# Mutations in a nanobody directed at a Knr4/Smi1-like protein

The target is a Knr4/Smi1-like domain-containing protein from Bacillales.

Target sequence: MEIQKESIIYPIPDKNLITRVEESFEIKFPIDFTDFILKNNGAVPITGFFQYKSNRYVVDRFLCLLDNPGENDRGMYDIKVVFSQLDERIISDEDSTGAELVPFTALFAGNFVCLDYSESKTNPTICIWYNEDSGEFEPVTEKIADNVNDFLSMLEE

Starting nanobody, numbered sequentially rather than by an antibody scheme: QWQLVESGGGLVQAGGSLRLSCTASGFIFSRSSFGWYRQTAGNEREWVAFINSRGGTIYADSVKGRFTISRDNAKNTVYLQMNSLKPEDTAVYYCATNDFTPDTPTVYWGQGTPVTVSS

This is the structural model for those sequences.
């Protein structure tokens, strides 16, 4: 997996920011996710696509973690900002206080690859969240990988 | 807000070529990714080609080797060069882009340009 180095979004998150995001979402990021974000914060891949069950998916860009997204020219790509924009369509229970799906990769045509915490708050799987099929409190997803490193190994030029 | 205007569609004989254009305005073109989709009556839109902000491209298997997507950042324009056209390429062709602004949908679409390939 190769990225356009000039597309990395700065500043790179530190441990305090990561911890605050974990607390806000009521989850734990796995180590492979934190290693990924520290190296590729919001980067654009040099032609990223993957195949799953005969379908081909195109990666638009990775999302980022920023301390103050409202004060950053790239703040629209922040994971918390995107999560807020998707709002009730990325949540299955209107009484939930944490996150079940955490978007981290934008796909072309408005879909996202997410960390899926529906079965574990510490050991998420990887899924696609489908924008056009999802409704308020009815997210539509498809599991594609067991972890972030397995997902990243699927990406091709 | 994005405005996407497609042009270049028309009637062409099988084996012929067309070049579609998509002119974008209202946003920073050089930072955006674009795609071409096509749709026949009674069917869902089918993805055709994609180009990222750095010029990386990917194609649907049905068009690979015949179609070329490209971009000209100075003209805010994305192109789809369609060669060796077949009757099954007959469709309305749409340009699209992702949009990450807080209050807008994640995908903007043009109004489309019709392409008819006759045998």
């Amino acid at each position: 997996m190769e990225i356009q180095k000039e597309s990395i979004i700065y500043p790179i998150p530190d441990k305090n920011l990561i911890t605050r995001v974990e607390e806000s979402f009521e989850i734990k990021f796995p180590i492979d996710f934190t290693d990924f974000i520290l190296k590729n914060n919001g980067a654009v891949p040099i032609t990223g696509f993957f195949q799953y069950k005969s379908n081909r998916y195109v990666v638009d860009r990775f999302l980022c973690l920023l301390d103050n997204p409202g004060e950053n020219d790239r703040g629209m790509y922040d994971i918390k900002v995107v999560f807020s924009q998707l709002d009730e369509r990325i949540i299955s229970d209107e009484d939930s206080t944490g996150a079940e799906l955490v978007p981290f990769t934008a796909l072309f045509a408005g879909n996202f690859v997410c960390l899926d915490y529906s079965e574990s708050k510490t050991n998420p799987t990887i899924c696609i969240w489908y924008n056009e099929d999802s409704g308020e409190f009815e997210p539509v997803t498809e599991k594609i990988a067991d972890n972030v490193n397995d997902f990243l190994s699927m990406l091709e030029e | 807000q994005w405005q996407l205007v497609e042009s270049g569609g028309g009637l062409v004989q099988a084996g012929g070529s067309l070049r579609l254009s998509c002119t974008a305005s209202g946003f920073i073109f050089s930072r955006s990714s674009f795609g071409w989709y096509r749709q026949t009556a009674g069917n869902e839109r089918e993805w055709v080609a994609f180009i990222n902000s750095r010029g990386g491209t990917i194609y649907a298997d049905s068009v690979k080797g015949r179609f070329t997507i490209s971009r000209d950042n100075a003209k805010n324009t994305v192109y789809l060069q369609m060669n060796s056209l077949k009757p099954e390429d007959t469709a309305v062709y749409y340009c699209a882009t992702n949009d990450f602004t807080p209050d807008t949908p994640t995908v903007y679409w043009g109004q489309g340009t019709p392409v008819t390939v006759s045998s």

All structures and binding effects described here are computed predictions, not measurements.

## S33R+F34I+V107F

The first variant changes the binder's Ser33 and Phe34 in CDR1 and Val107 in CDR3. Their original contacts are unknown, because the starting design cannot be placed reliably on the target. The modelled interface deteriorates. The variant has no dependable placement either, so contacts cannot explain the result, and the starting design remains the current lead.

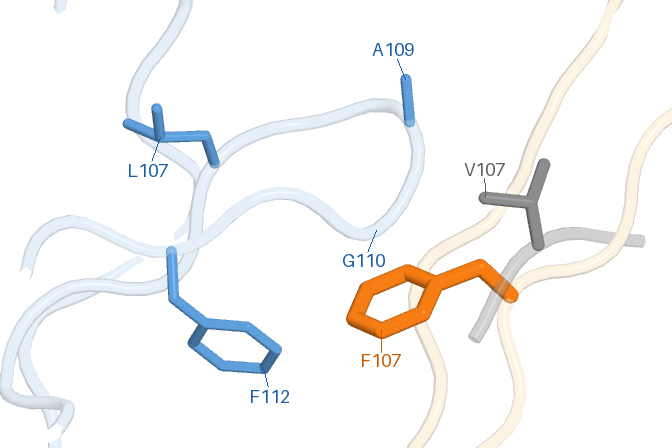
V107F near target Leu107, Ala109, Gly110 and Phe112, with the old side chain in gray, the new one in orange and target residues in blue. In every panel, a dashed line is a polar contact in that particular model; the text counts only contacts that most of the models share.

## R31D

This mutation reverses the charge of binder Arg31 in CDR1, whose contacts are likewise undefined. The modelled interface improves greatly. The nanobody now adopts a well-defined position, with Asp31 forming a salt bridge to target Arg74. A carboxylate probably suits a basic patch that would repel arginine, and R31D is carried forward.

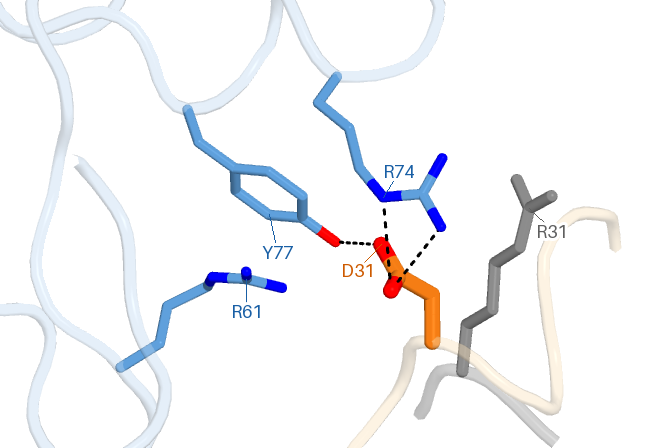
R31D beside target Arg61, Arg74 and Tyr77.

## D31G

Glycine replaces binder Asp31, the salt-bridge partner of target Arg74. A large deterioration of the modelled interface follows, and the placement becomes uncertain again. The benefit of R31D therefore seems to come from supplying an acid, beyond simply removing arginine. Asp31 stays.

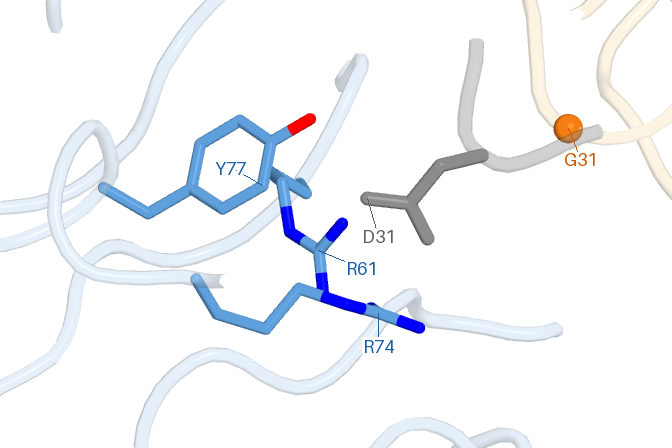
D31G with target Arg61, Arg74 and Tyr77.

## R54Y

In CDR2, binder Arg54 lies against target Gln4 and Ser7. With tyrosine in its place, the modelled interface improves. Tyr54 keeps those neighbours and also reaches target Glu6 and Val44, although binder Pro102 loses a backbone hydrogen bond to target Gln85. The ring plausibly offers a broader, more rigid packing surface than arginine. The current lead becomes R31D+R54Y.

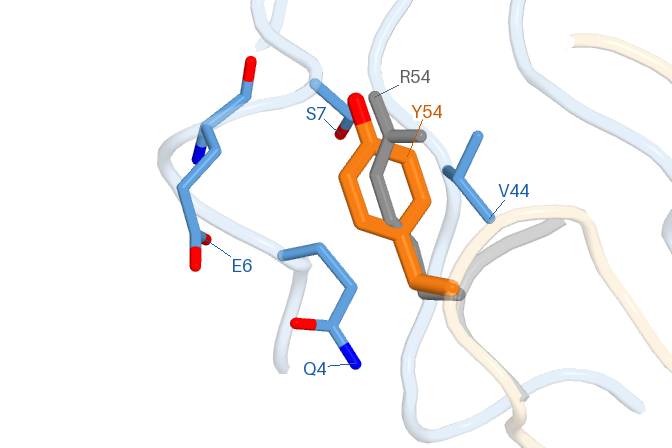
R54Y among target Gln4, Glu6, Ser7 and Val44.

## P102L

Leucine replaces binder Pro102 in CDR3, which now only grazes target Gln85. The modelled interface is essentially unchanged. Leu102 makes a backbone hydrogen bond to Gln85, a gain perhaps offset by the loss of proline's rigidity. The current lead is kept.

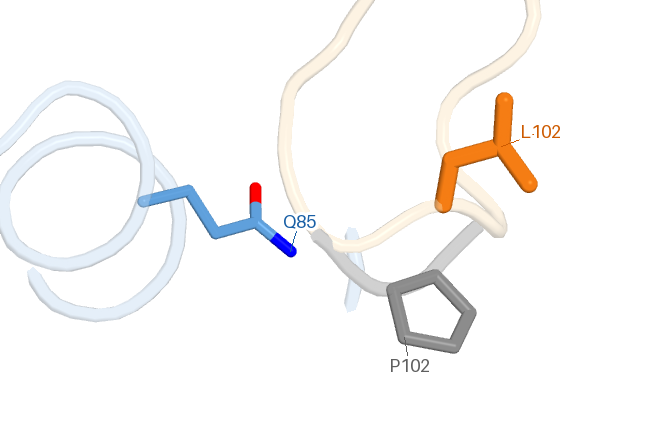
P102L next to target Gln85.

## D31G+S33T+T97H

This variant alters binder Asp31 and Ser33 in CDR1 and Thr97 in CDR3. In the current lead, Asp31 forms salt bridges with target Arg61 and Arg74 and a hydrogen bond with Tyr77. Ser33 hydrogen-bonds to target Asp60, and Thr97 brushes target Phe108.

The modelled interface deteriorates sharply. Thr33 preserves the Asp60 bond and meets Phe108, and His97 stays marginal, but Gly31 retains only a faint contact with Tyr77. Elsewhere, binder Asn98 gains a bond to the backbone of target Ala109, while binder Trp47 leaves target Val58. Losing the acid is a likely cause, since D31G was also harmful alone.

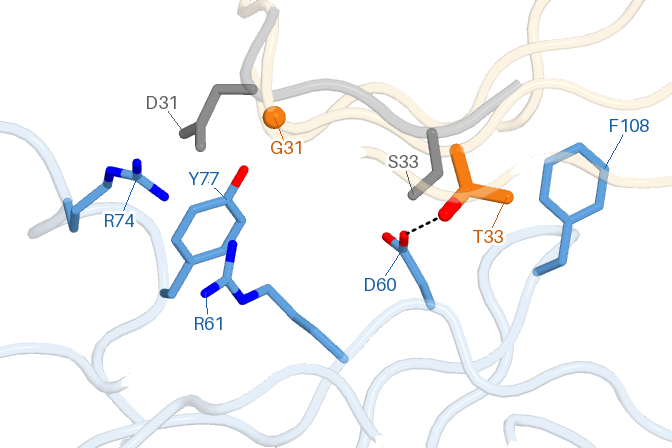
S33T and D31G with target Asp60, Arg61, Arg74, Tyr77 and Phe108.

## P105T

Binder Pro105 in CDR3 rests on target Gln85, Leu86 and Phe112, and its backbone hydrogen-bonds to target Asn131. On mutation to threonine, the modelled interface deteriorates. Thr105 bonds to Gln85 and still meets Phe112, but the Leu86 and Asn131 contacts disappear. In this loop, the new bond apparently fails to make up for proline's fit.

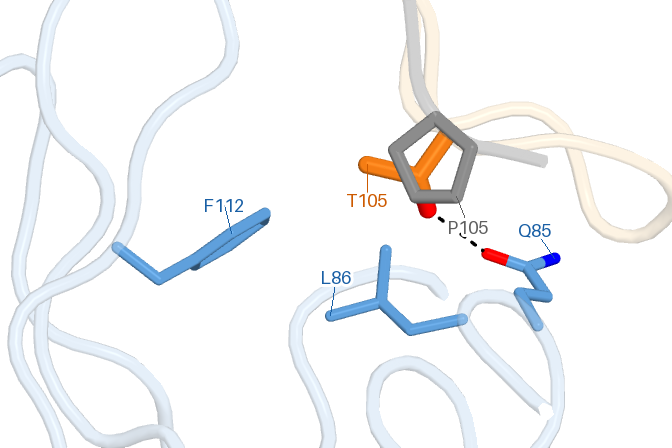
P105T against target Gln85, Leu86 and Phe112.

## N98D

Aspartate replaces binder Asn98 in CDR3, which hydrogen-bonds to target Asp60 and the backbone of Leu107 and Gly110 while lying against Phe108. The result is a deterioration of the modelled interface. Asp98 contacts target Phe108 and Ala109 and bonds to the backbone of Ala109 and Gly110, and binder Trp47 gains contact with target Phe49. However, a negative charge now sits near Asp60, and repulsion probably outweighs these gains.

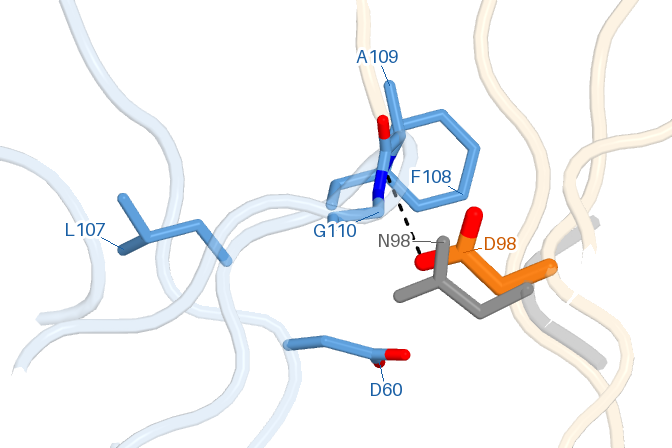
N98D near target Asp60 and the stretch from Leu107 to Gly110.

## I58G

Binder Ile58 in CDR2, which covers target Gly48 and Phe49, becomes glycine. The modelled interface deteriorates severely. Gly58 hardly reaches Phe49, suggesting that this patch needs a substantial nonpolar side chain. Added backbone flexibility may also contribute.

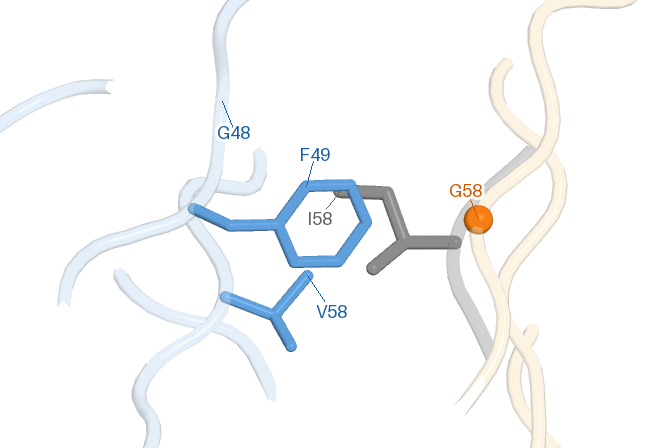
I58G beside target Gly48, Phe49 and Val58.

## S33G+N52F+T101L

These mutations span all three binder CDRs. Beforehand, Ser33 bonds to target Asp60, Asn52 lies against target Val44, and Thr101 skims target Gln85. Together they make the modelled interface deteriorate greatly.

Gly33 loses the hydrogen bond, Phe52 settles on target Gly48 and Val58, and Leu101 remains peripheral. Binder Tyr54 also trades target Glu6 and Ser7 for Ile46. Both the missing hydroxyl and the bulkier CDR2 are plausible causes, but neither is isolated.

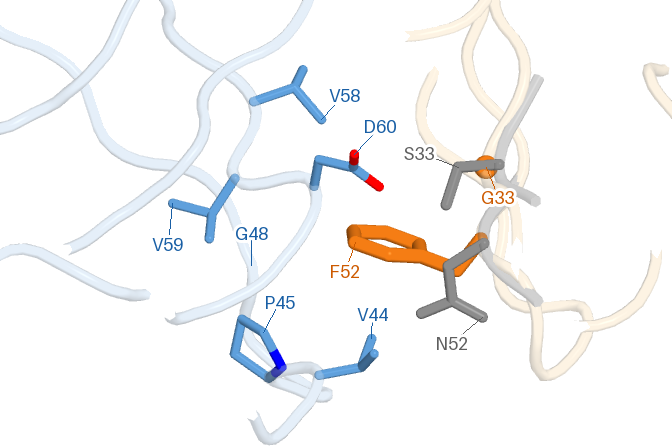
N52F and S33G with target Val44, Gly48, Val58 and Asp60.

## S33A+G35N+T101K

Here binder Ser33, bonded to target Asp60, changes along with Gly35 in CDR1 and Thr101 in CDR3, which lightly touch target Phe108 and Gln85, respectively. The deterioration of the modelled interface is large.

Ala33 has no hydroxyl for Asp60, Asn35 adds little, and Lys101 finds no stable partner. The nanobody shifts, gaining contacts with target Pro45, Val82 and Gln85, but its Tyr37 and Phe50 leave target Phe108 and its Trp47 leaves target Val58. The lost aromatic packing probably matters, though no single mutation can be blamed.

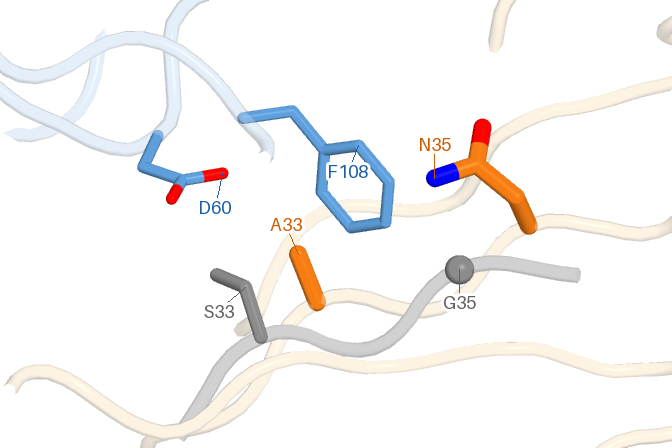
S33A and G35N near target Asp60 and Phe108.

## D103L

Binder Asp103 in CDR3 makes only glancing contact with target Gln85. When it becomes leucine, the modelled interface deteriorates. Leu103 touches Gln85 just as lightly, so the contacts do not explain the difference. This loop position may simply favor a polar residue.

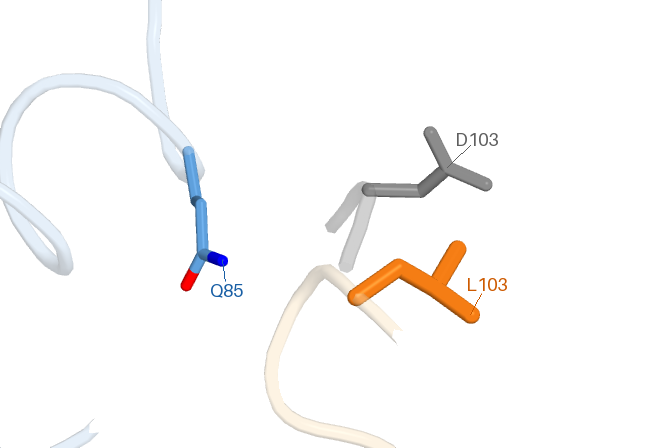
D103L beside target Gln85.

## T104H

Histidine replaces binder Thr104, a CDR3 residue at the fringe of target Gln85 and Arg89. The modelled interface holds about steady. His104 has no persistent target contact, consistent with a position that contributes little directly. The current lead remains R31D+R54Y.

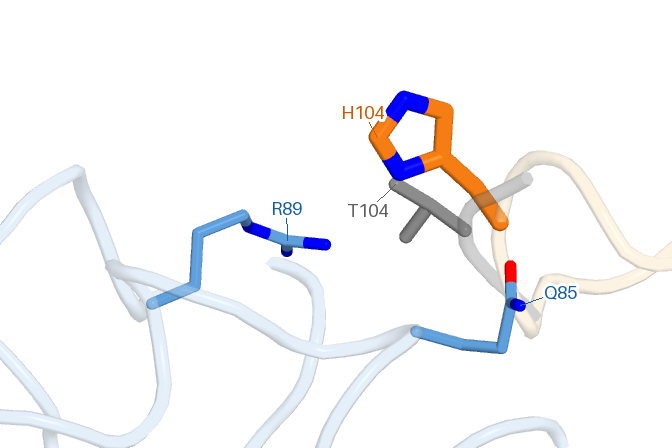
T104H near target Gln85 and Arg89.

## N52F+N98I+V107F

This variant changes binder Asn52, which contacts target Val44; Asn98, which bonds to target Asp60 and the backbone around Phe108; and Val107, which lies on target Ala109. The modelled interface deteriorates drastically, and no reliable placement remains. Isoleucine cannot reproduce the amide's hydrogen bonds, and the phenylalanines may crowd the site, but there are no contacts to confirm either explanation.

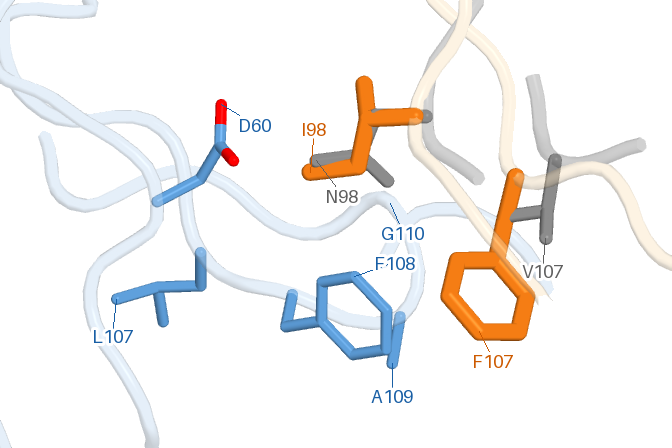
N98I and V107F with target Asp60 and Leu107 through Gly110.

## F50M

Binder Phe50 in CDR2 sits against target Val58 and Phe108. Substituting methionine causes the modelled interface to deteriorate. Met50 touches the same residues, so a change of partners is not the explanation. A flat, rigid ring probably fits this hydrophobic surface better than a flexible chain.

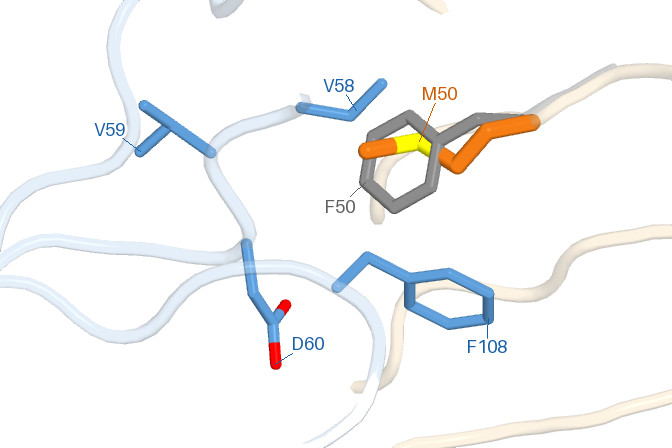
F50M against target Val58, Val59, Asp60 and Phe108.

## D31E

Glutamate lengthens the acid at binder position 31, where aspartate engages target Arg61, Arg74 and Tyr77. There is no appreciable change in the quality of the modelled interface. Glu31 keeps only the Arg74 salt bridge, which suggests that this charge pairing matters more than the exact geometry. The current lead retains aspartate.

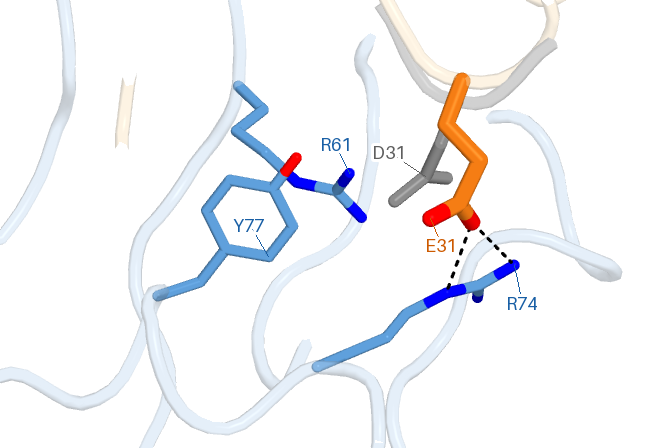
D31E beside target Arg61, Arg74 and Tyr77.

## P102L+D103E+P105T

These mutations all fall in the binder's CDR3. Pro102 and Asp103 only brush target Gln85, whereas Pro105 contacts target Gln85, Leu86, Phe112 and Asn131. The modelled interface improves, and the variant becomes the current lead.

Leu102 now reaches target Gly70 and Gly75 and makes a backbone hydrogen bond to Gln85. Thr105 bonds to Gln85 through both backbone and side chain, Glu103 stays peripheral, and binder Asn98 gains packing against target Ala109. Alone, P102L was neutral and P105T unfavorable, while D103E is untested. Replacing both prolines may let the loop settle differently, but the credit belongs to the combination.

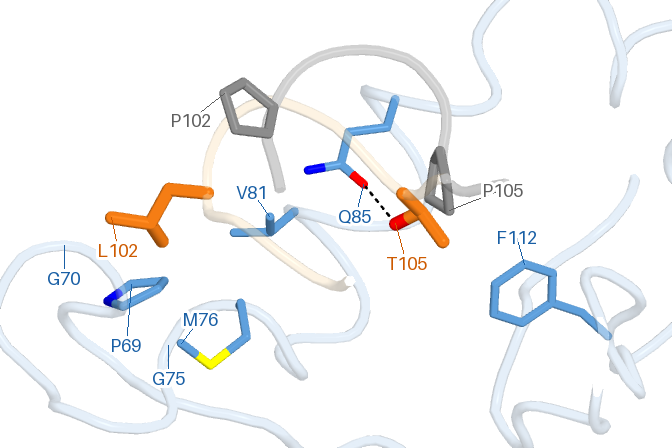
P102L and P105T near target Gly70, Gly75, Gln85 and Phe112, with the old binder superimposed on the new pose.

## V107I

Binder Val107 in CDR3, resting on target Ala109, is enlarged to isoleucine. The modelled interface deteriorates. Ile107 still meets Ala109, but binder Tyr37 loses its hydrogen bond to that residue's backbone. Binder Asn98 gains a bond there instead, giving up its packing on Ala109 and its bond to the backbone of target Gly110. The extra bulk seems to disturb a closely fitted network, and valine is retained.

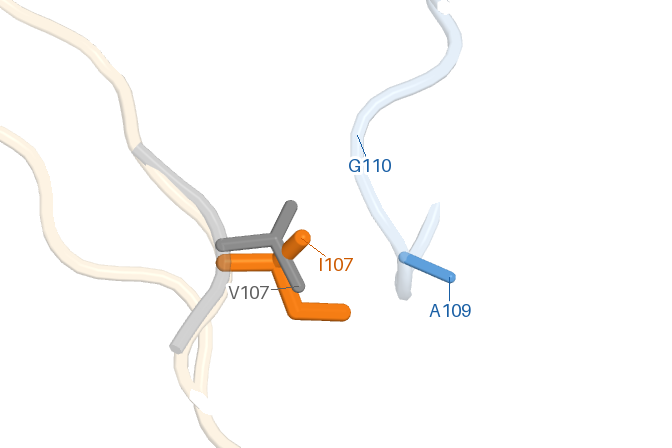
V107I next to target Ala109 and Gly110.

## The final design and what the predictions favor

The best design is R31D+R54Y+P102L+D103E+P105T, whose modelled interface is confidently placed and greatly improved over the start.

Final sequence: QWQLVESGGGLVQAGGSLRLSCTASGFIFSDSSFGWYRQTAGNEREWVAFINSYGGTIYADSVKGRFTISRDNAKNTVYLQMNSLKPEDTAVYYCATNDFTLETTTVYWGQGTPVTVSS

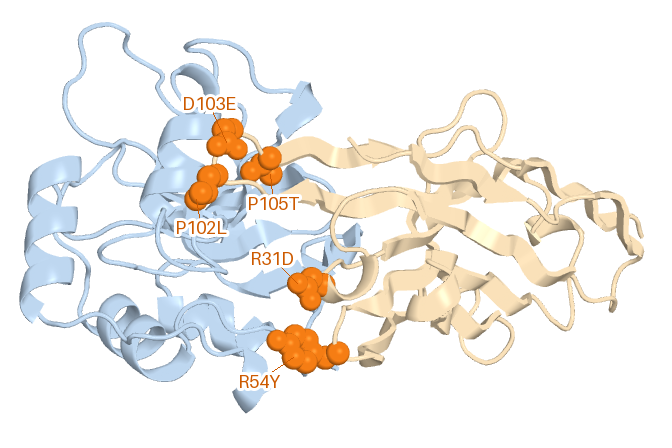
The final complex, with the target in pale blue, the binder in pale orange and side chains that differ from the start as orange spheres.

The predictions favor an acid at binder position 31, either aspartate or glutamate. Pairing with target Arg74 is the likely reason, although that salt bridge comes from earlier leads and is not among the final model's main contacts. Target Asp60 appears best served by neutral hydrogen-bond donors, binder Ser33 and Asn98.

Aromatic and aliphatic side chains supply much of the predicted packing. Binder Tyr37, Phe50 and Ala96 meet target Phe108, and binder Trp47 and Phe50 meet target Val58. Ile58 covers target Gly48 and Phe49, while Tyr54 spans the target's N-terminal region and Val44. Binder Phe100 lies against target Met76, Tyr77, Ala106 and Phe112, and framework Asp61 pairs with target Arg56, though neither is probed by mutation. In CDR3, Leu102, Glu103 and Thr105 are favored as a set, with Thr101, Leu102 and Thr105 hydrogen-bonding to target Gln85.

On the binder, the predictions argue against arginine or glycine at 31, aspartate at 98, glycine at 58, methionine at 50, leucine at 103, threonine at 105 on its own, and side chains larger than valine at 107.